The target, a ricin B lectin domain-containing protein from Actinoplanes, poses a problem of mixed chemistry. Its site consists mostly of loops, where oily side chains lie among charges and exposed backbone groups. A binder has to cover the oily parts without stranding polar groups that water would otherwise satisfy.

Target sequence: MFSGKRQVYLLPRNSEATFALDKAGRMTLSEDFGDRALFVLTPVRDDKFWIRTAKVRSGGEALCVTVKGKSVVTAGCDTTTESQLFRFRRTGESNGKPTYTIRTGKDIYLVQDPDGKLGNTGTGVAAVQIGEGTPDIDTPFVLPDRGKATLPALD

Starting binder, a 63-residue miniprotein: QPPVPFDSFSKKEQRELLMQGYSNPDKPEDQEAYHGLAAMSLAERDRKVKAGREAERAEAAAQ

Predicted starting complex, target first:
Amino acid sequence: MFSGKRQVYLLPRNSEATFALDKAGRMTLSEDFGDRALFVLTPVRDDKFWIRTAKVRSGGEALCVTVKGKSVVTAGCDTTTESQLFRFRRTGESNGKPTYTIRTGKDIYLVQDPDGKLGNTGTGVAAVQIGEGTPDIDTPFVLPDRGKATLPALD
Amino acid sequence: QPPVPFDSFSKKEQRELLMQGYSNPDKPEDQEAYHGLAAMSLAERDRKVKAGREAERAEAAAQ
């Protein structure tokens, strides 16, 4: 799934909803396992990945998931934009499948936020700084593999 | 035997398949799971979905 050749959902554990883009390109929570929920985890450098849109396009191009303040949005992919580069750290298992946290920078985590209490973004999703000893606001994700990506690989 | 489309299942059934790791319609073992679920009555599917959610909650509480 970390090859840039597979499309996945970003599905929070213990959530009925998956991460999916709305029509404005913001990350939101959705119970629709459709095209707006499909992403490609593309290695860029070191242990960092783009989260590219597998199906959604702007001007014929895939977009990158991007942290902007506490909001999780999309923008044109740029290898030099640190807020588009994510680390996936294994945290455990769900039904024998690995779970991961998704982090950018030192300590900014993608989290489900259905009540808006963490980020007040209006989307049910937030990027939040999580210090040591606050794991109950972490969002562990399963990453269900939905098959081959249609995006060109970077190399 | 023709493949069963993932999209033919309800949203709750789709989520249960994904959480059990049967997310790839191109894998023979995932297609076997799709055929198995499709052969169940609606009542059997509902029980399976409910049992899966309970197991998931119990696993999370143990971690």

All structures and binding effects here are computed, and none is measured. Each variant makes substitutions in the running best, initially the starting binder, and is compared with it.

## Variant 1: Positions 30 and 36

Briefly: what do D to Y at position 30 and G to A at position 36 do to binding?

Prediction: They impair it greatly. Neither original residue, both in helix 2, keeps steady contact with the target, yet the variant cannot be placed reliably. The contacts give no reason, and neither substitution can be singled out.

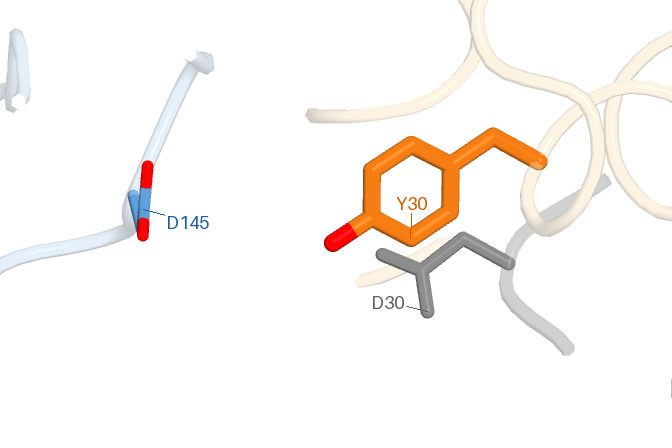
D to Y at position 30, overlaid on the earlier design's pose near target D145, with the old side chain gray, the new one orange and target residues blue. In every panel, a dashed line is a polar contact in that particular model; only those that persist from model to model count as bonds in the text.

## Variant 2: Positions 34 and 35

Do Y to L at position 34 and H to R at position 35 weaken the binder's hold?

Prediction: No, the hold is about the same. In helix 2, binder Y34 only grazes target R146, and L34 loses that touch, while neither residue at 35 engages the target. New contacts elsewhere, including binder N24 with target R6, bring no net benefit.

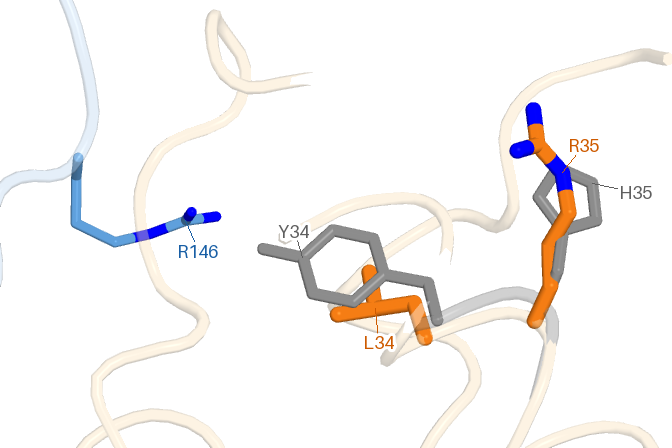
Y to L at position 34 and H to R at position 35, with target R146.

## Variant 3: Position 35

Gain, loss or no change from H to R at position 35 alone?

Prediction: Essentially no change. The arginine again finds no partner, although binder E59 gains a salt bridge to target R13. Both substitutions in the previous variant therefore look roughly neutral.

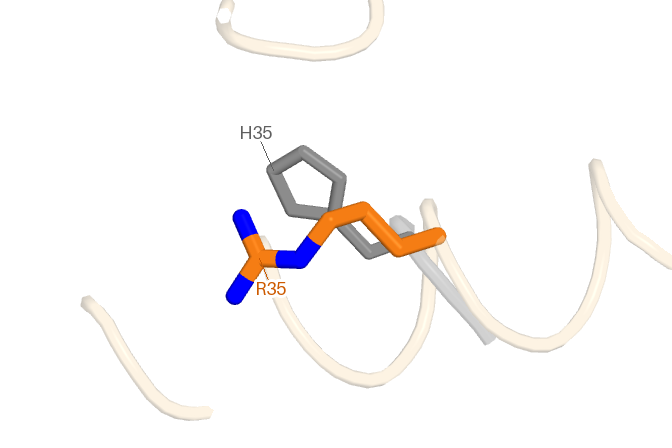
H to R at position 35, with no target residue close enough to draw.

## Variant 4: Positions 15 and 59

How do R to Y at position 15 and E to H at position 59 affect binding?

Prediction: They impair it severely. Binder R15, in helix 1, hydrogen-bonds to the backbone of target S15 and lies against target E16 and F33. Binder E59, in helix 3, rests on target S94 and bonds to the backbone of N95. With both replaced, no dependable pose emerges, and either could be responsible.

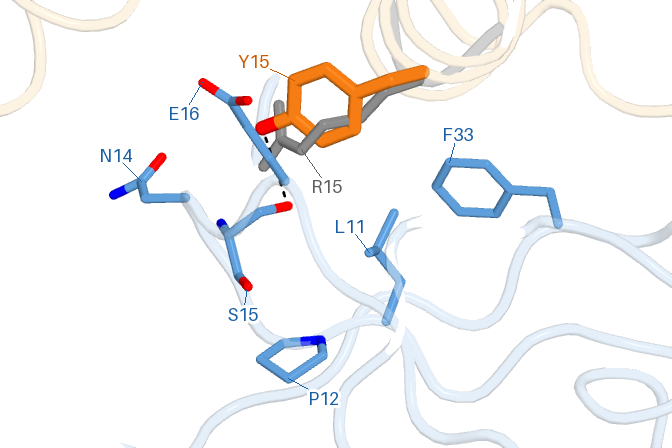
R to Y at position 15, with target S15, E16 and F33.

## Variant 5: Positions 15 and 24

Is the hold reduced by R to Q at position 15 and N to S at position 24?

Prediction: Yes, greatly. Binder Q15 trades arginine's bond to target S15 for bonds to target E31 and the E16 backbone. In the loop, binder S24 makes a backbone bond with target D145, which N24 only brushes. The pose shifts, however, and binder M19 leaves target L11 and V142. New polar contacts apparently cannot make up for that displacement.

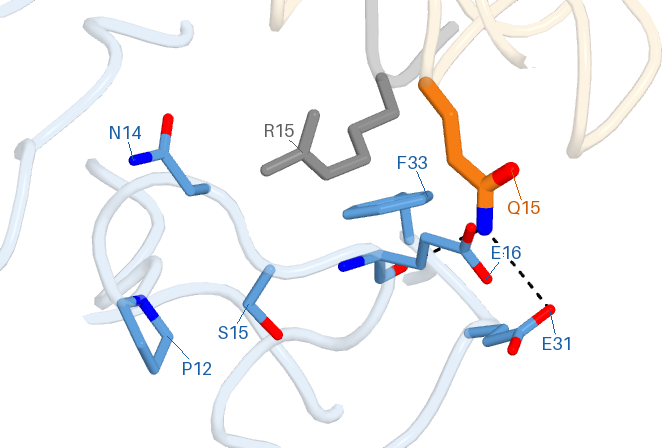
R to Q at position 15, with target S15, E16, E31 and F33.

## Variant 6: Position 27

Gain, loss or no change from K to E at position 27?

Prediction: A loss. This loop position has no lasting target contact with either charge, so direct contacts do not explain the result.

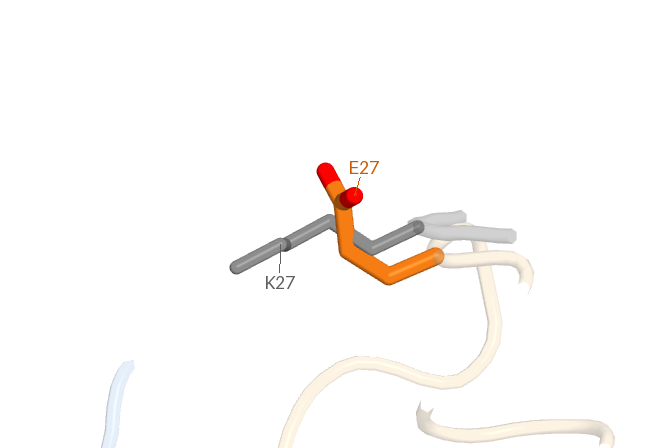
K to E at position 27, with no target residue within drawing range.

## Variant 7: Position 14

Briefly: what does Q to M at position 14 do to binding?

Prediction: It impairs it. Binder Q14, in helix 1, just reaches target F33, whereas methionine settles against the ring. Sulfur and aromatic rings usually pair well, so the added packing leaves the decline unexplained.

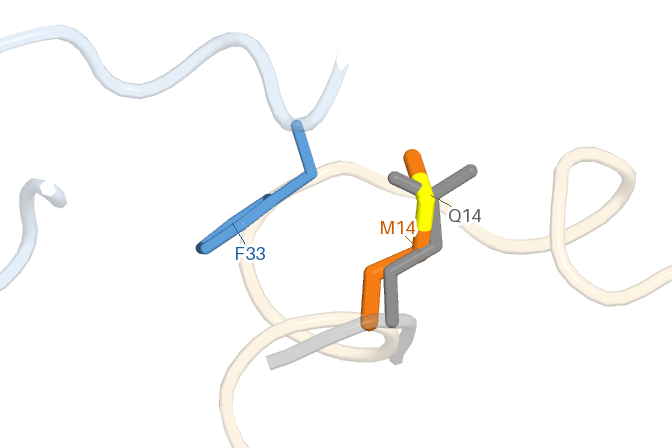
Q to M at position 14, with target F33.

## Variant 8: Position 23

Does S to Y at position 23 loosen the hold?

Prediction: Yes, drastically. Binder S23, in the loop after helix 1, nestles against target P144, bonds to the D145 backbone and uses its own backbone to bond with R146. Tyrosine leaves no credible pose, probably because its ring cannot fit so close to the target's main chain.

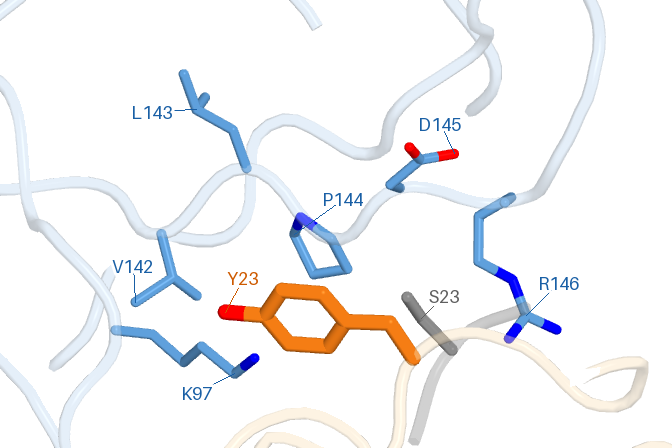
S to Y at position 23, with target P144, D145 and R146.

## Variant 9: Positions 11 and 18

Gain, loss or no change from K to R at position 11 and L to F at position 18?

Prediction: A large loss. In helix 1, binder K11 leans on target E31, and L18 fills a hydrophobic patch formed by target Y9, F33 and P144. The variant has no reliable placement. Phenylalanine may overfill the patch, but its effect is not isolated.

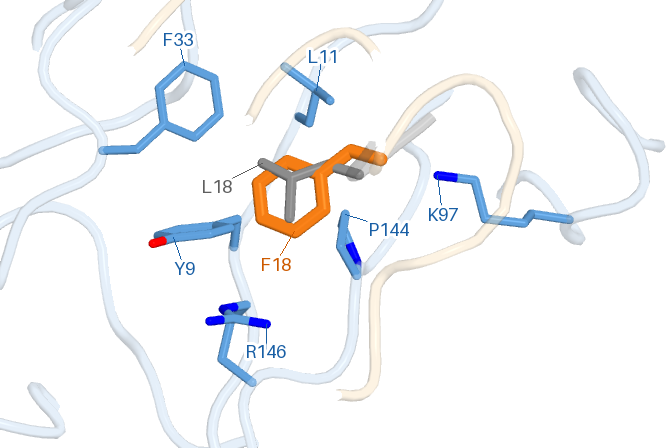
L to F at position 18, with target Y9, F33 and P144.

## Variant 10: Position 15

What does R to K at position 15 mean for binding?

Prediction: It impairs it severely. Lysine keeps the charge, but the model no longer settles on a trustworthy pose. All the replacements tried here fare badly, suggesting that arginine's reach and flat, hydrogen-bonding tip suit target S15, E16 and F33.

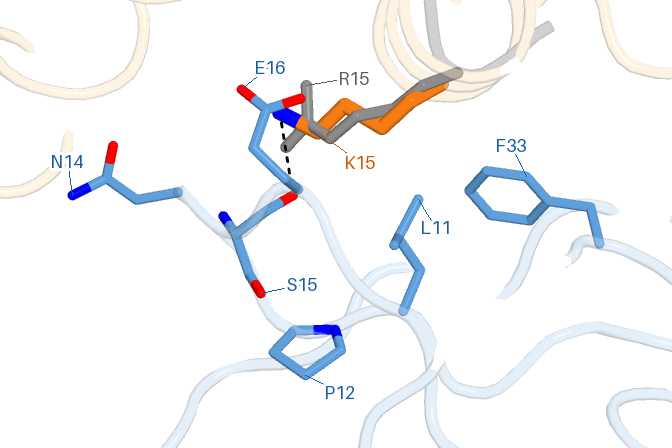
R to K at position 15, with target S15, E16 and F33.

## Variant 11: Position 21

Does G to D at position 21 weaken the hold?

Prediction: Yes, greatly. Binder G21 skims target K97, so aspartate might seem a natural salt-bridge partner, yet the pose becomes uncertain. The loop may need glycine's backbone freedom, or may lack room for a side chain.

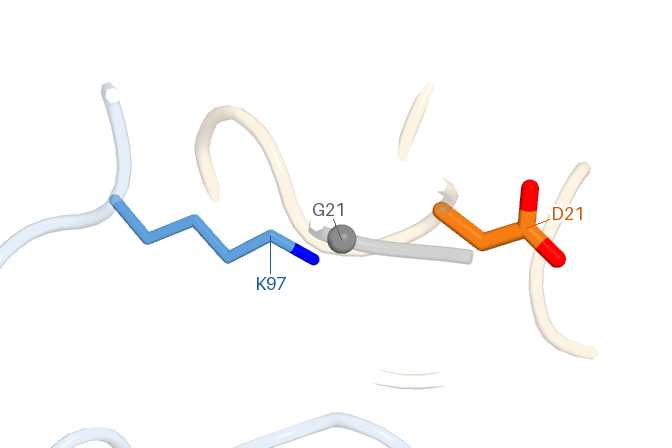
G to D at position 21, with target K97.

## Variant 12: Positions 6 and 24

Gain, loss or no change from F to I at position 6 and N to S at position 24?

Prediction: A loss. The ring of binder F6, in the opening loop, lies against target R146, which isoleucine scarcely reaches. Binder S24 adds hydrogen bonds to the target D145 backbone. Losing an aromatic partner for arginine could explain the decline, but serine, also present in variant 5, may contribute.

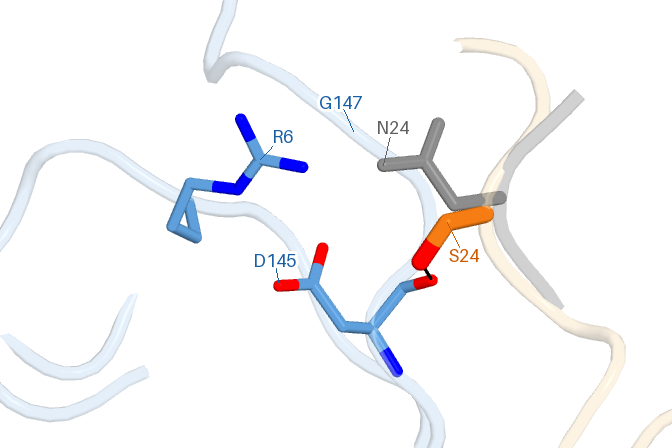
N to S at position 24, with target R6, D145 and G147.

## Variant 13: Positions 42 and 50

Briefly: how do L to P at position 42 and K to E at position 50 affect binding?

Prediction: They impair it. Neither helix 3 position holds a target contact before or after, and binder Q20 even gains a bond to target N95. The contacts do not account for the loss.

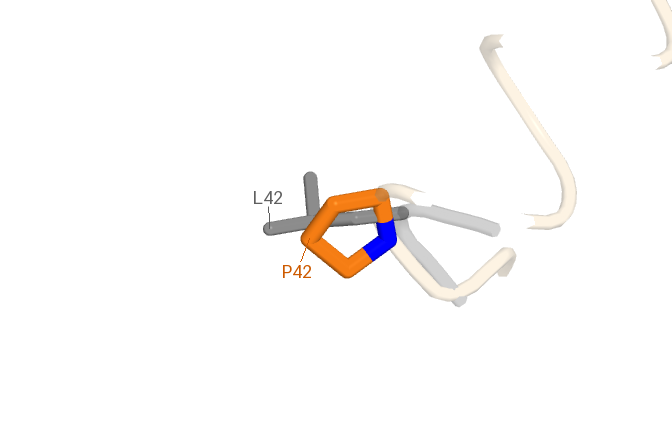
L to P at position 42, with no target residue near enough to show.

## Variant 14: Positions 11 and 34

Is the hold reduced by K to Y at position 11 and Y to W at position 34?

Prediction: No, it is largely unaffected. Binder Y11 keeps lysine's contact with target E31, spreads over E16 and F33, and bonds to the backbone of E16 and T18. Binder W34, like tyrosine, only grazes target R146. Meanwhile, binder R15 and R53 stop packing against target E16, so gains and losses may cancel.

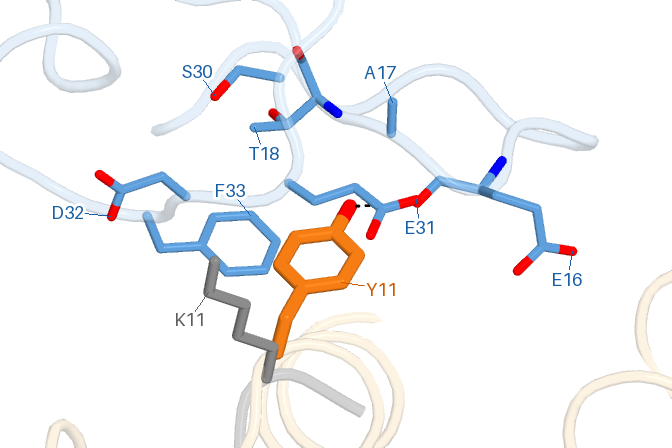
K to Y at position 11, with target E16, T18, E31 and F33.

## Variant 15: Position 19

Gain, loss or no change from M to L at position 19?

Prediction: A loss. Binder M19, in helix 1, reaches target L11 and V142. Leucine gives up that packing, though its backbone bonds to target N95. Methionine's longer, unbranched chain probably fits this oily surface better.

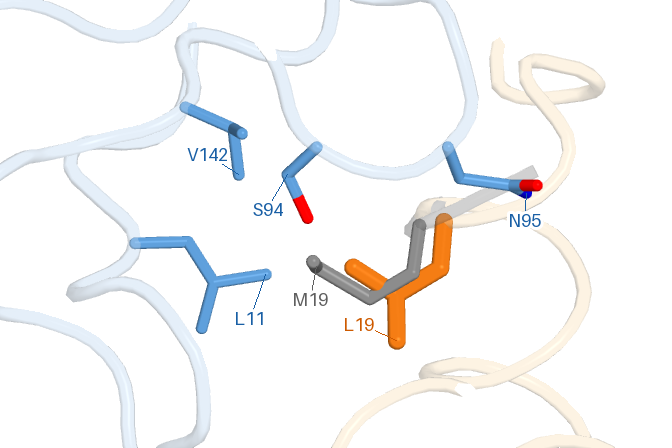
M to L at position 19, with target L11, N95 and V142.

## Variant 16: Positions 16 and 34

What do E to F at position 16 and Y to L at position 34 do to binding?

Prediction: They improve it, and this variant becomes the running best. Binder position 16, in helix 1, has no steady target contact before or after, and L34 drops the faint touch on target R146. Elsewhere, binder L18 reaches target L11, while binder Q20 and N24 bond to target N95 and R6, respectively. Leucine looked neutral earlier, which hints at an indirect effect of F16, but that substitution is never tried alone.

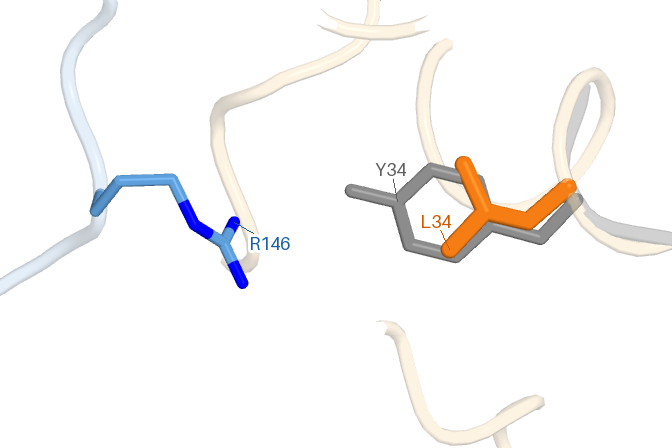
Y to L at position 34, with target R146.

## Variant 17: Position 30

Does D to Y at position 30 weaken the hold?

Prediction: No, the hold becomes firmer, and Y30 joins F16 and L34 in the running best. Aspartate has no steady partner, whereas the longer tyrosine hydrogen-bonds to target R146, a plausible source of the gain. Variant 1's failure may therefore reflect its alanine at 36 or the earlier surrounding sequence.

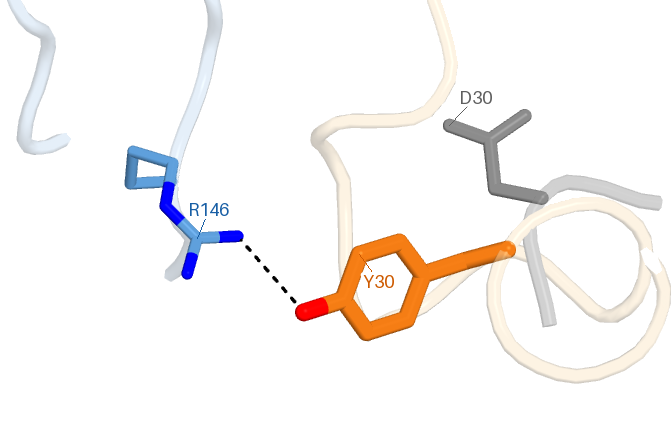
D to Y at position 30, with target R146.

## Variant 18: Positions 5 and 46

Gain, loss or no change from P to D at position 5 and D to E at position 46?

Prediction: No appreciable change, so the running best stays. These positions, in the opening loop and helix 3, remain clear of the target, which may explain their tolerance.

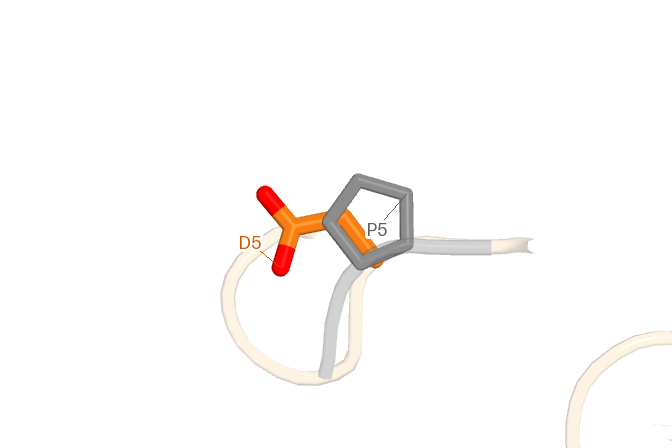
P to D at position 5, with no target residue close enough to draw.

## Variant 19: Position 25

Briefly: what does P to E at position 25 do to binding?

Prediction: It impairs it. Binder P25 rests against target R146 and G147, and glutamate exchanges that packing for a salt bridge to R146. An exposed charge pair may be worth less than proline's close fit and stiffening of the loop.

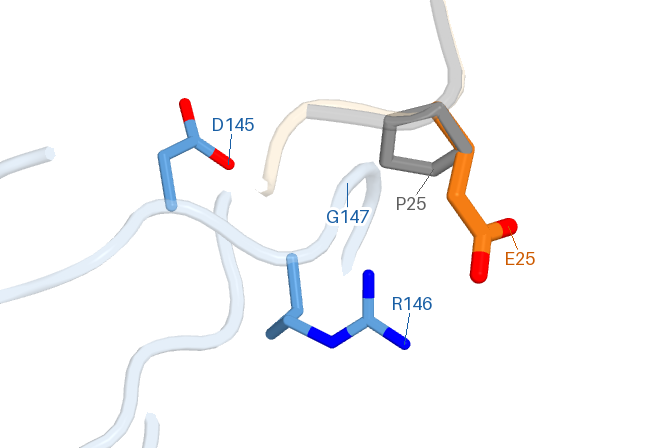
P to E at position 25, with target D145, R146 and G147.

## What the target wants

The best design overall is variant 17, carrying E to F at position 16, D to Y at position 30 and Y to L at position 34. Its interface is modelled with confidence, and it is predicted to bind far better than the starting binder.

Final sequence: QPPVPFDSFSKKEQRFLLMQGYSNPDKPEYQEALHGLAAMSLAERDRKVKAGREAERAEAAAQ

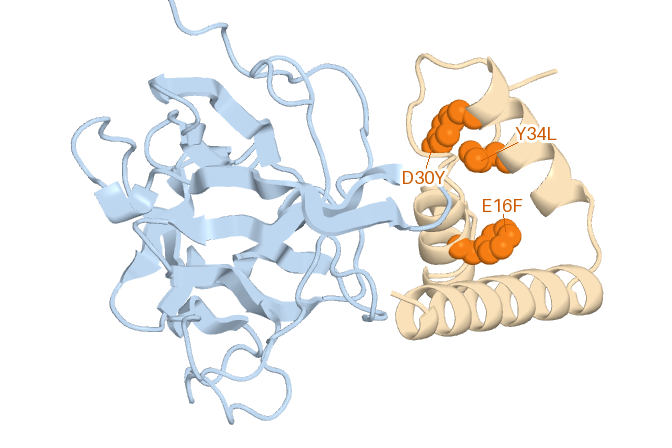
The final complex, with the target pale blue, the binder pale orange and side chains that differ from the start as orange spheres.

On helix 1, the predictions favor arginine at 15 against target S15, E16 and F33, and methionine at 19 over target L11 and V142. Leucine at 18 covers target Y9, F33 and P144, though its one replacement is not tested alone.

In the following loop, they favor glycine at 21, a small serine at 23 beside target P144 and D145, and proline at 25. Target R146 is met by that proline, the ring of binder F6 and a hydrogen bond from binder Y30. On helix 3, binder R53 pairs with target E16, and binder E59 meets target S94 and N95. Phenylalanine at 16 with leucine at 34 is favored without steady contact from either.

The predictions argue against bulk at 23, lysine in place of arginine at 15, leucine at 19, and acids at 21, 25 or 27, even where a positive target residue lies nearby. They also caution against assuming that an extra contact helps, or that a position away from the target is free to change.